# Reading a Binder Surface on RaiA

## The covered surface

The surface in question is a patch where strands, helices and loops of the target meet: greasy and aromatic in the middle, with charged residues around it. It belongs to the ribosome-associated translation inhibitor RaiA from a Deltaproteobacteria bacterium, in a sequence that may be one domain of the protein. The binder is a small protein of three helices. Its structures are computed models, and every effect on binding described here comes from a calculated interface score, not from an experiment.

Target sequence: MKLSVTFRHLETDRAVKQYIQEKVKKLEKYMMNPKEGHVVLSVEKFLHSAEMTMVGDGMTYISEGKDRDLYTAIDQMVEKMDRQIREKREKGKRKNLSQRRKKAKPVE

Starting binder sequence: SIEEWIRREAKRYRREYERTGDPKYRSIAIQLKFFIGSARAEAVERGESLEEVLERRLPELEEYLKELQ

Backbone model:
Amino acid sequence: MKLSVTFRHLETDRAVKQYIQEKVKKLEKYMMNPKEGHVVLSVEKFLHSAEMTMVGDGMTYISEGKDRDLYTAIDQMVEKMDRQIREKREKGKRKNLSQRRKKAKPVE
Amino acid sequence: SIEEWIRREAKRYRREYERTGDPKYRSIAIQLKFFIGSARAEAVERGESLEEVLERRLPELEEYLKELQ
């Protein structure tokens, strides 16, 4: 997956970028066709925000974490994204099973 | 300069993180760098020097650091 990290009006940091890359890599294993991910980091009066948009499997996922601690905000962002991906994957499995049942319609 | 002082503090906290493994120090170090970046963005927007903006914002930073004690 192609991942970009934007430090919005902030100085870039290699360790923070690496932390995000490692956490996001774990998300990829739950997607069949991950394409792109974009993370935006920002701060207002020491309240950090980490927002992620991820595109894959024909869907777009958005999550956000906020905290006084940057790494906590990143963890929240990743956890919320992980939940969304897993929930939509489970819905897809149920939909596919239902469609298989419908193709065998009785004729009268 | 205020920038140099903040960068020395960020390096000091980074070294404390490396020595102790305590993630609080890692968080403080990055927050200090972000403070400079935010001030630089304001300086560009307002047509001011970075040092002018840092001097204006310094009380804010000092208050923040006290809260972490």

In the starting model, the binder's helix 2 lies over the middle of the patch. F34 sits among the target's F7, L10, H48 and L70, and I30 rests on D13, V16 and L70. Binder R7 and K33 face the acidic loop residues E11 and D13. On another side, the binder's F35, L61 and Y64 gather around the target's F46, while E67 pairs with R68.

## Helix 1 charges and the center of helix 2

What happens with R7K + R26Q? R7, on helix 1, forms a salt bridge with the target's E11, and R26, on helix 2, lies against Y71. The design is predicted to bind much worse, so the starting design remains the running best. The model finds no trustworthy placement, leaving no new contacts to read. Lysine keeps the positive charge at position 7, so loss of charge there cannot be the explanation; glutamine does remove one at 26, which may matter.

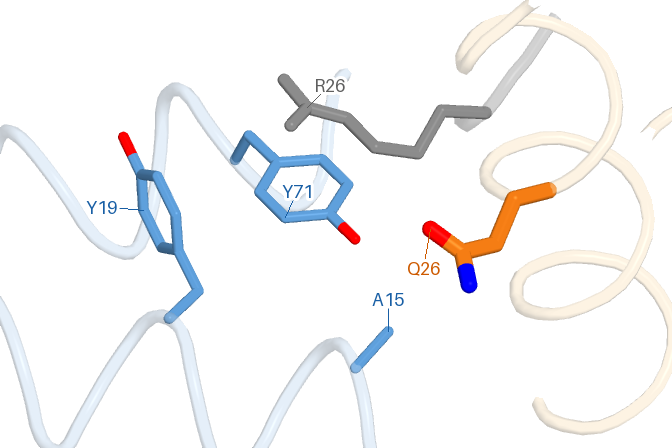
Close-up of R26Q near the target's A15, Y19 and Y71, with the old side chain in gray, the new one in orange and the target in blue. In every panel, a dashed line is a polar contact in that particular model; a bond that most other predictions lack is treated as absent in the text.

Does R7N + F34Y fare differently? R7 again starts out paired with E11, and F34 is buried among F7, L10, H48 and L70. This design ranks far worse and is dropped. Its placement is unclear too. One plausible cause is the hydroxyl that tyrosine brings into greasy surroundings, but asparagine also gives up the charge facing E11.

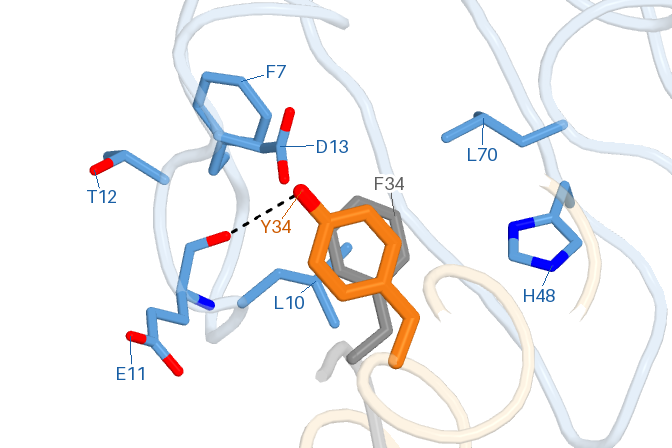
Close-up of F34Y with the target's F7, L10, E11, T12, D13, H48 and L70.

Suppose R7 stays and the design carries K33L + F34Y. K33, on helix 2, touches E11 and forms a salt bridge with D13; F34 has the same greasy neighbors as before. Does the interface hold? The modelled interaction gets far weaker, and the running best is unchanged. With no dependable pose, the contacts cannot say which substitution costs more. Leucine cannot offer the acidic loop a positive charge, a likely handicap.

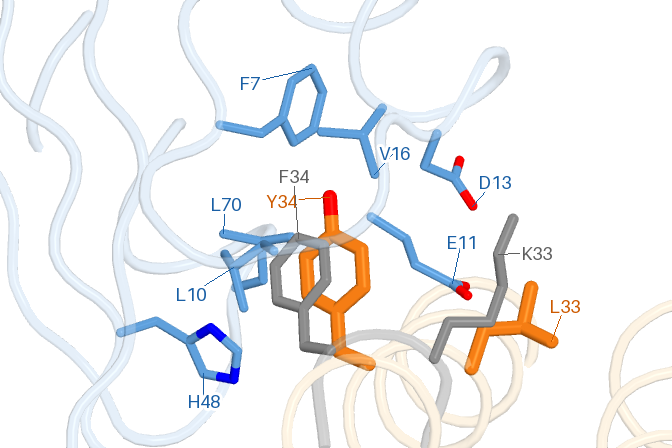
Close-up of K33L and F34Y with the target's F7, L10, E11, D13, V16, H48 and L70.

## Away from the contacts, and around F46

Can residues that touch nothing on the target matter? A10I + V44E changes one position on helix 1 and one on helix 2, neither with a steady target contact. The design is predicted to bind better and becomes the running best, carrying both substitutions forward. I10 and E44 still touch nothing, but the binder's R40 gains a salt bridge with the target's E11. That extra pairing of opposite charges may help, though the model does not show which substitution brings it about.

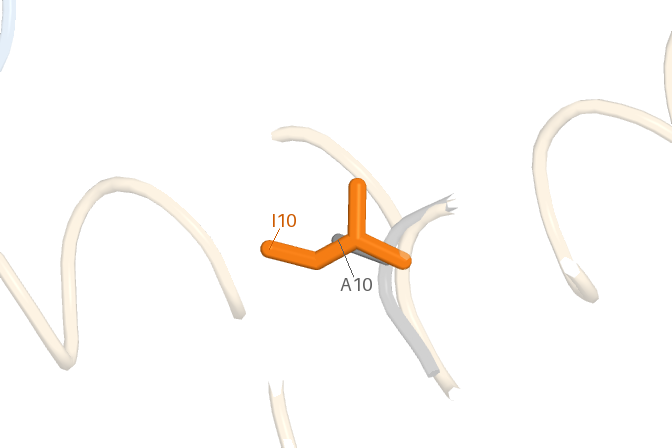
Close-up of A10I, with no target residue close enough to be drawn.

Next comes W5Y + Y64F. W5, on helix 1, has no steady target contact, while Y64, on helix 3, lies against F46. Is the tyrosine's hydroxyl dispensable? The design ranks worse and is set aside. F64 still rests on F46, and I30 even picks up Y71, so the contacts do not explain the drop. Losing a polar group at 64 is one possibility.

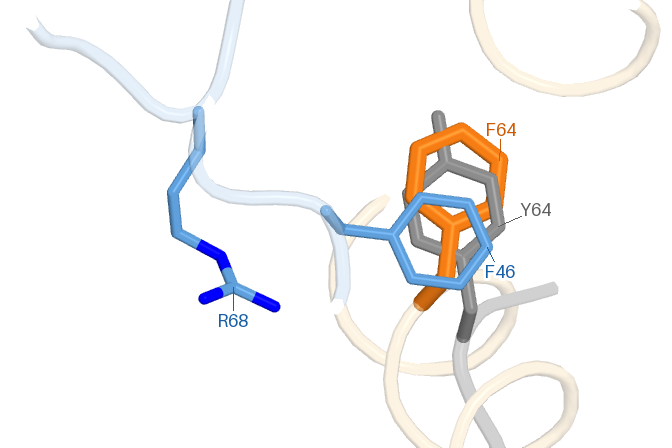
Close-up of Y64F with the target's F46 and R68.

What if Y64F comes with a different partner, as P23K + Y64F? P23, on helix 2, makes no steady contact, and Y64 again begins against F46. The modelled interaction gets weaker, and the running best stands. K23 reaches nothing and F64 keeps F46, so the contacts are again silent. The missing hydroxyl remains a suspect, not a proven cause.

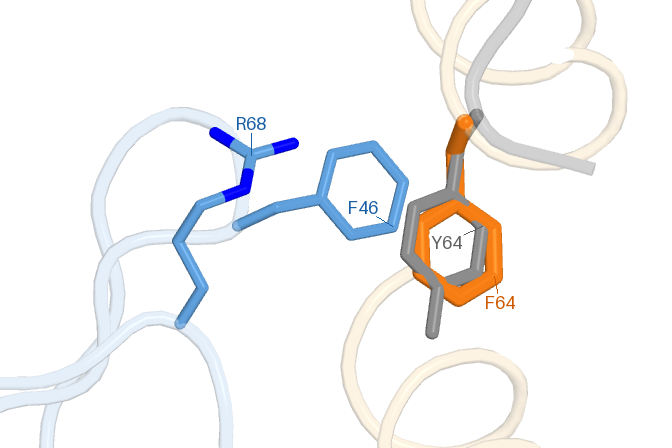
Close-up of Y64F, made alongside P23K, with the target's F46 and R68.

How does the interface take R7L + F34Y? The old arginine pairs with E11, and the old phenylalanine fills the space between F7, L10, H48 and L70. The design is predicted to bind much worse and goes no further. No clear pose emerges. Leucine cannot pair with an acid, and F34Y is present as well, so the blame cannot be divided.

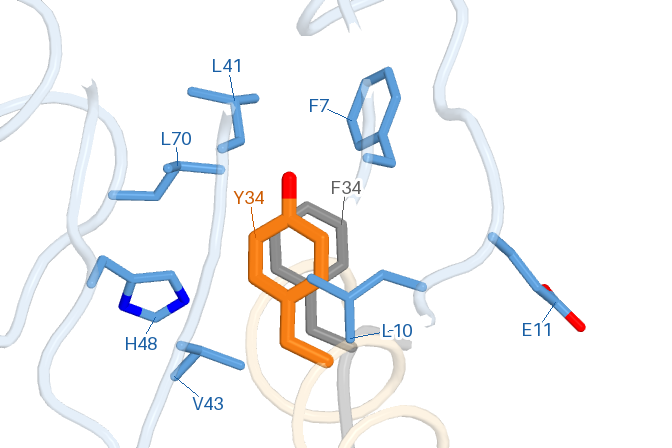
Close-up of F34Y with the target's F7, L10, E11, L41, V43, H48 and L70.

Now consider two charged positions at once, R14E + E67W. In the running best, R14 on helix 1 forms a salt bridge with D13, and E67 on helix 3 forms one with R68. What follows? The design ranks far worse and is not kept, and its pose is uncertain. Charge offers a likely reason: glutamate at 14 would face an acid, and tryptophan at 67 cannot pair with R68.

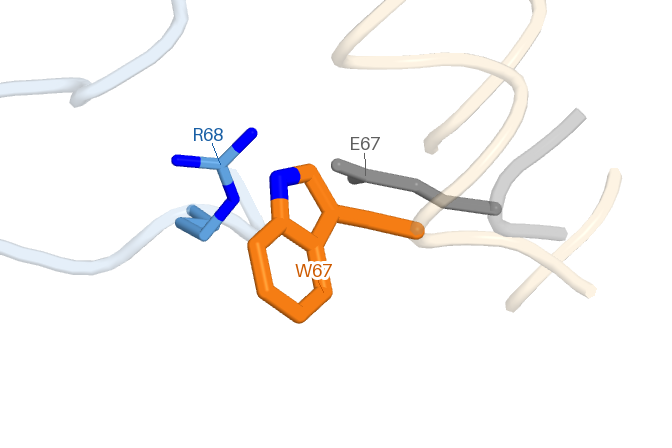
Close-up of E67W with the target's R68.

## Along helix 2 and its neighbors

Is there room for a longer side chain where helix 2 passes the loop? I36S + G37M tests two light contacts: I36 brushes E11, and G37 skims H9, L10 and E11. The modelled interaction gets far weaker, and the running best does not change. The model settles on no reliable placement. Methionine is much bulkier than glycine, so crowding at 37 is a reasonable guess, with I36S a possible contributor.

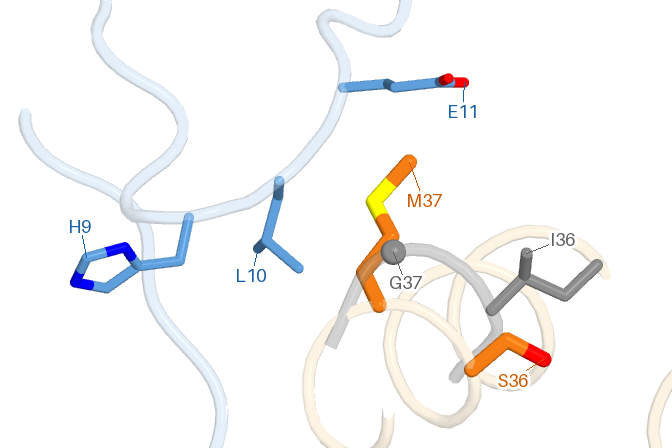
Close-up of I36S and G37M with the target's H9, L10 and E11.

I28K + Q31S pairs an outlying position with a contacting one. I28 has no steady target contact, and Q31 lies against H48. Does trading glutamine for a smaller side chain cost anything? This design is predicted to bind far better and becomes the new running best, with both substitutions carried forward. S31 now touches F46 instead of H48, while K28 still touches nothing. That small shift hardly accounts for so large a gain; lysine may simply suit an exposed position better than isoleucine does.

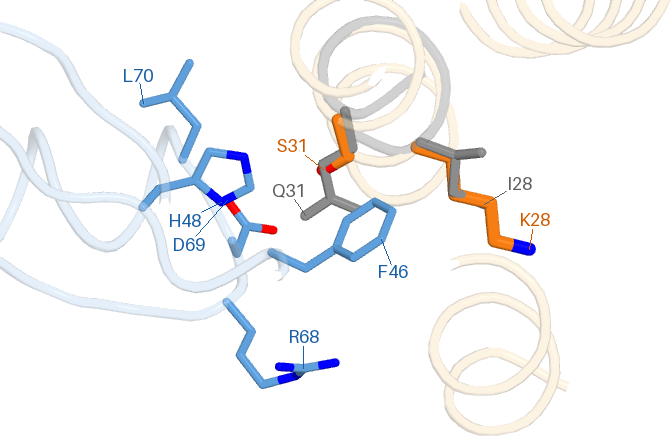
Close-up of I28K and Q31S with the target's F46, H48, R68, D69 and L70.

How closely must position 30 be filled? I30V + S38D trims I30, which rests on D13, V16 and L70, and adds a charge at S38, which grazes H9, L10 and V43. The design ranks worse and is discarded. V30 keeps all three neighbors, D38 touches V43, and its backbone hydrogen-bonds with that of H9, yet F34 loses H48. Valine's smaller size may leave the greasy contact less well filled.

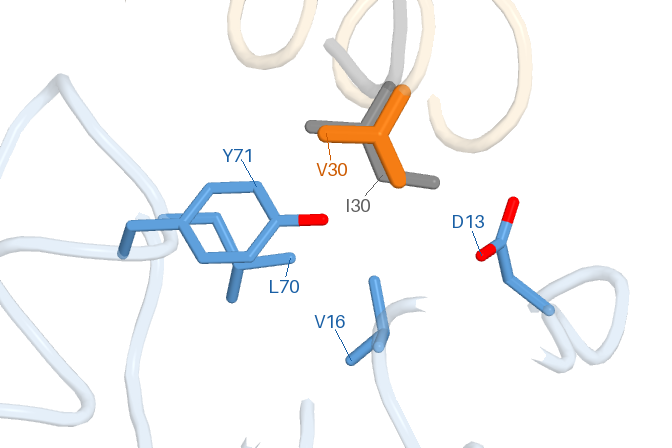
Close-up of I30V with the target's D13, V16, L70 and Y71.

W5Y + S49T changes helix 1 and a binder loop. Neither W5 nor S49 has a steady target contact. Does either matter? Predicted binding is about the same, so the running best stays in place. Y5 and T49 also touch nothing, in keeping with the flat result; both swaps are chemically mild.

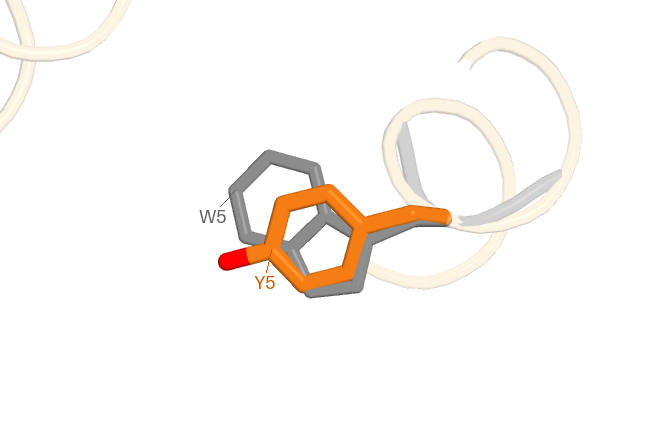
Close-up of W5Y, with no target residue close enough to be drawn.

What about S38D + Y64F, two substitutions already seen with other partners? S38 only grazes H9, L10 and V43, and Y64 lies against F46. The design is predicted to bind worse and is not adopted. D38 touches V43, and F64 reaches both F46 and R68, but S31 loses F46. The new negative charge at 38 may be unwelcome beside greasy V43, though Y64F could be just as responsible.

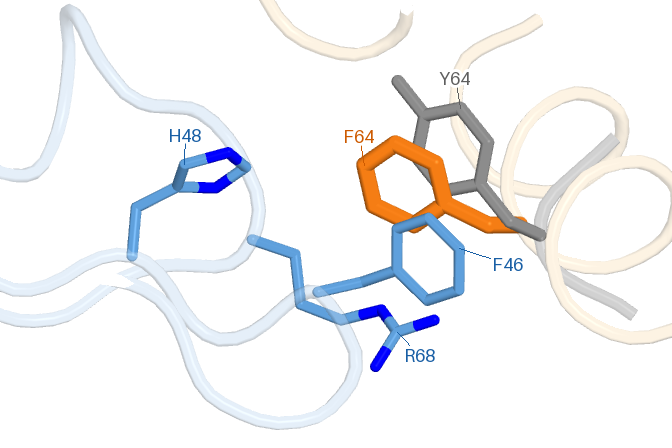
Close-up of Y64F, made alongside S38D, with the target's F46, H48 and R68.

Can the center of helix 2 take different greasy side chains? In I30L + S31I, I30 starts on D13, V16 and L70, and S31 on F46. The modelled interaction gets far weaker, and the running best is retained. The pose is no longer dependable. Leucine is as greasy as isoleucine, so shape may matter at 30; at 31, isoleucine is bulkier and less polar than serine.

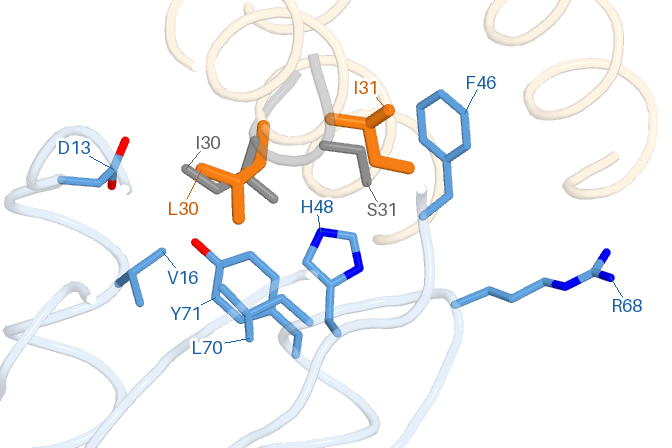
Close-up of I30L and S31I with the target's D13, V16, F46, H48, R68, L70 and Y71.

## From the greasy center to helix 3

F34T + L61H replaces two greasy side chains. F34 touches F7, L10, H48 and L70, and L61 just reaches F46. Can polar contacts make up the difference? The design ranks far worse and is rejected. T34 keeps L10 and gains a hydrogen bond to H48, but loses F7 and L70. H61 rests on F46, which S31 and F35 both leave. I30 gains Y71 and Y64 hydrogen-bonds to the backbone of R68, while the binder's E3 comes near E11, a like charge. Threonine is probably too small and polar to replace phenylalanine.

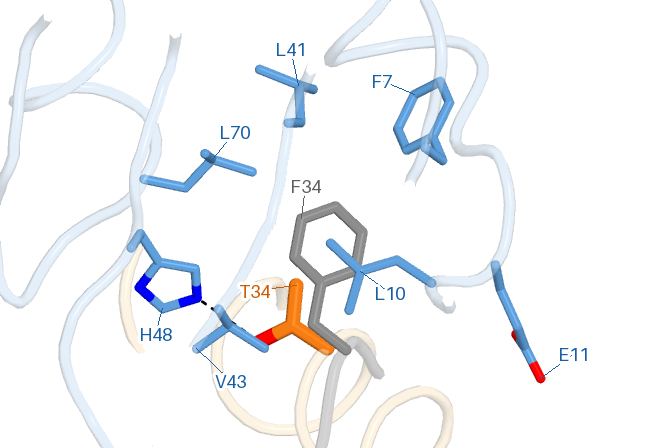
Close-up of F34T with the target's F7, L10, E11, L41, V43, H48 and L70.

Would a longer polar side chain do the work of S27? S27N + E60Y alters S27, which hydrogen-bonds to D69, and E60, which lightly meets K45 and F46. The design is predicted to bind much worse, leaving the running best as it was. N27 hydrogen-bonds to the backbone of R68 and L70 and touches D69, but Y60 has no steady contact and S31 loses F46. Tyrosine also removes a negative charge near K45, a possible part of the loss.

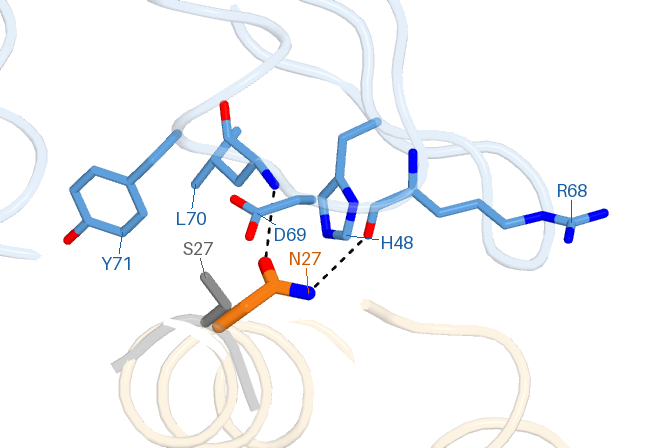
Close-up of S27N with the target's H48, R68, D69, L70 and Y71.

Can a larger aromatic at 64 make up for less grease at 61? In L61S + Y64W, L61 starts with a light touch on F46 and Y64 with a fuller one. The modelled interaction gets far weaker, and the substitutions are not kept. W64 still meets F46, but S61, S31 and F35 do not. I30 gains Y71 and K33 touches D13, while E3 again nears E11. The thinner cover over F46 is a likely factor.

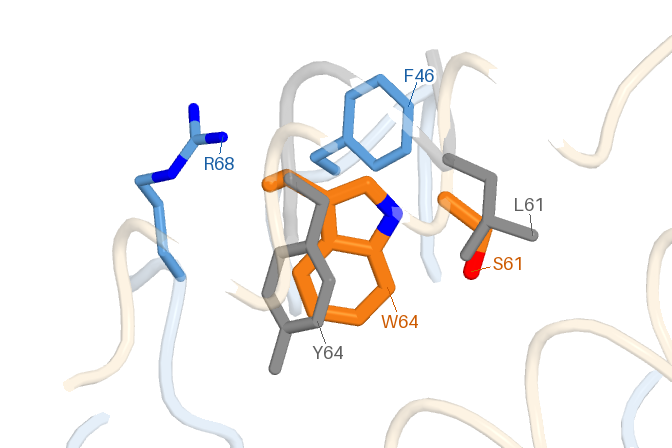
Close-up of L61S and Y64W with the target's F46 and R68.

The overall best is therefore the design with A10I + V44E + I28K + Q31S, predicted to bind far better than the start.

Final binder sequence: SIEEWIRREIKRYRREYERTGDPKYRSKAISLKFFIGSARAEAEERGESLEEVLERRLPELEEYLKELQ

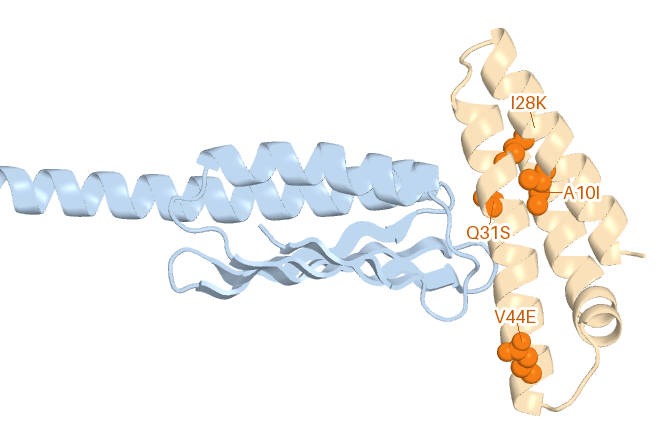
The whole final complex, with the target in pale blue, the binder in pale orange and the side chains that differ from the start as orange spheres.

## What this target wants from a binder

The predictions favor a greasy center on helix 2. Position 34 wants phenylalanine: every design with tyrosine or threonine there falls far behind, though always with a second substitution. Position 30 seems to want isoleucine, since the designs with valine and leucine both lose ground, again with partners.

Around that center, charge should complement the target. Arginine at 7 and 14 and lysine at 33 face the acidic E11 and D13, and glutamate at 67 faces R68. Even lysine at 7 appears in a much weaker design, so positive charge alone may not be enough there.

Near F46, tyrosine at 64 looks the safest choice. Phenylalanine appears in three weaker designs and tryptophan in a much weaker one, despite keeping the contact. Small, polar serine suits 31 in the best design, and serine at 27 supplies a hydrogen bond to D69.

The predictions advise against bulk at 37, a negative charge at 38 and lost charge pairs, though no test isolates any of these. Positions that never touch the target still deserve attention: three of the four substitutions in the best design are of that kind, and the contacts do not fully explain their benefit.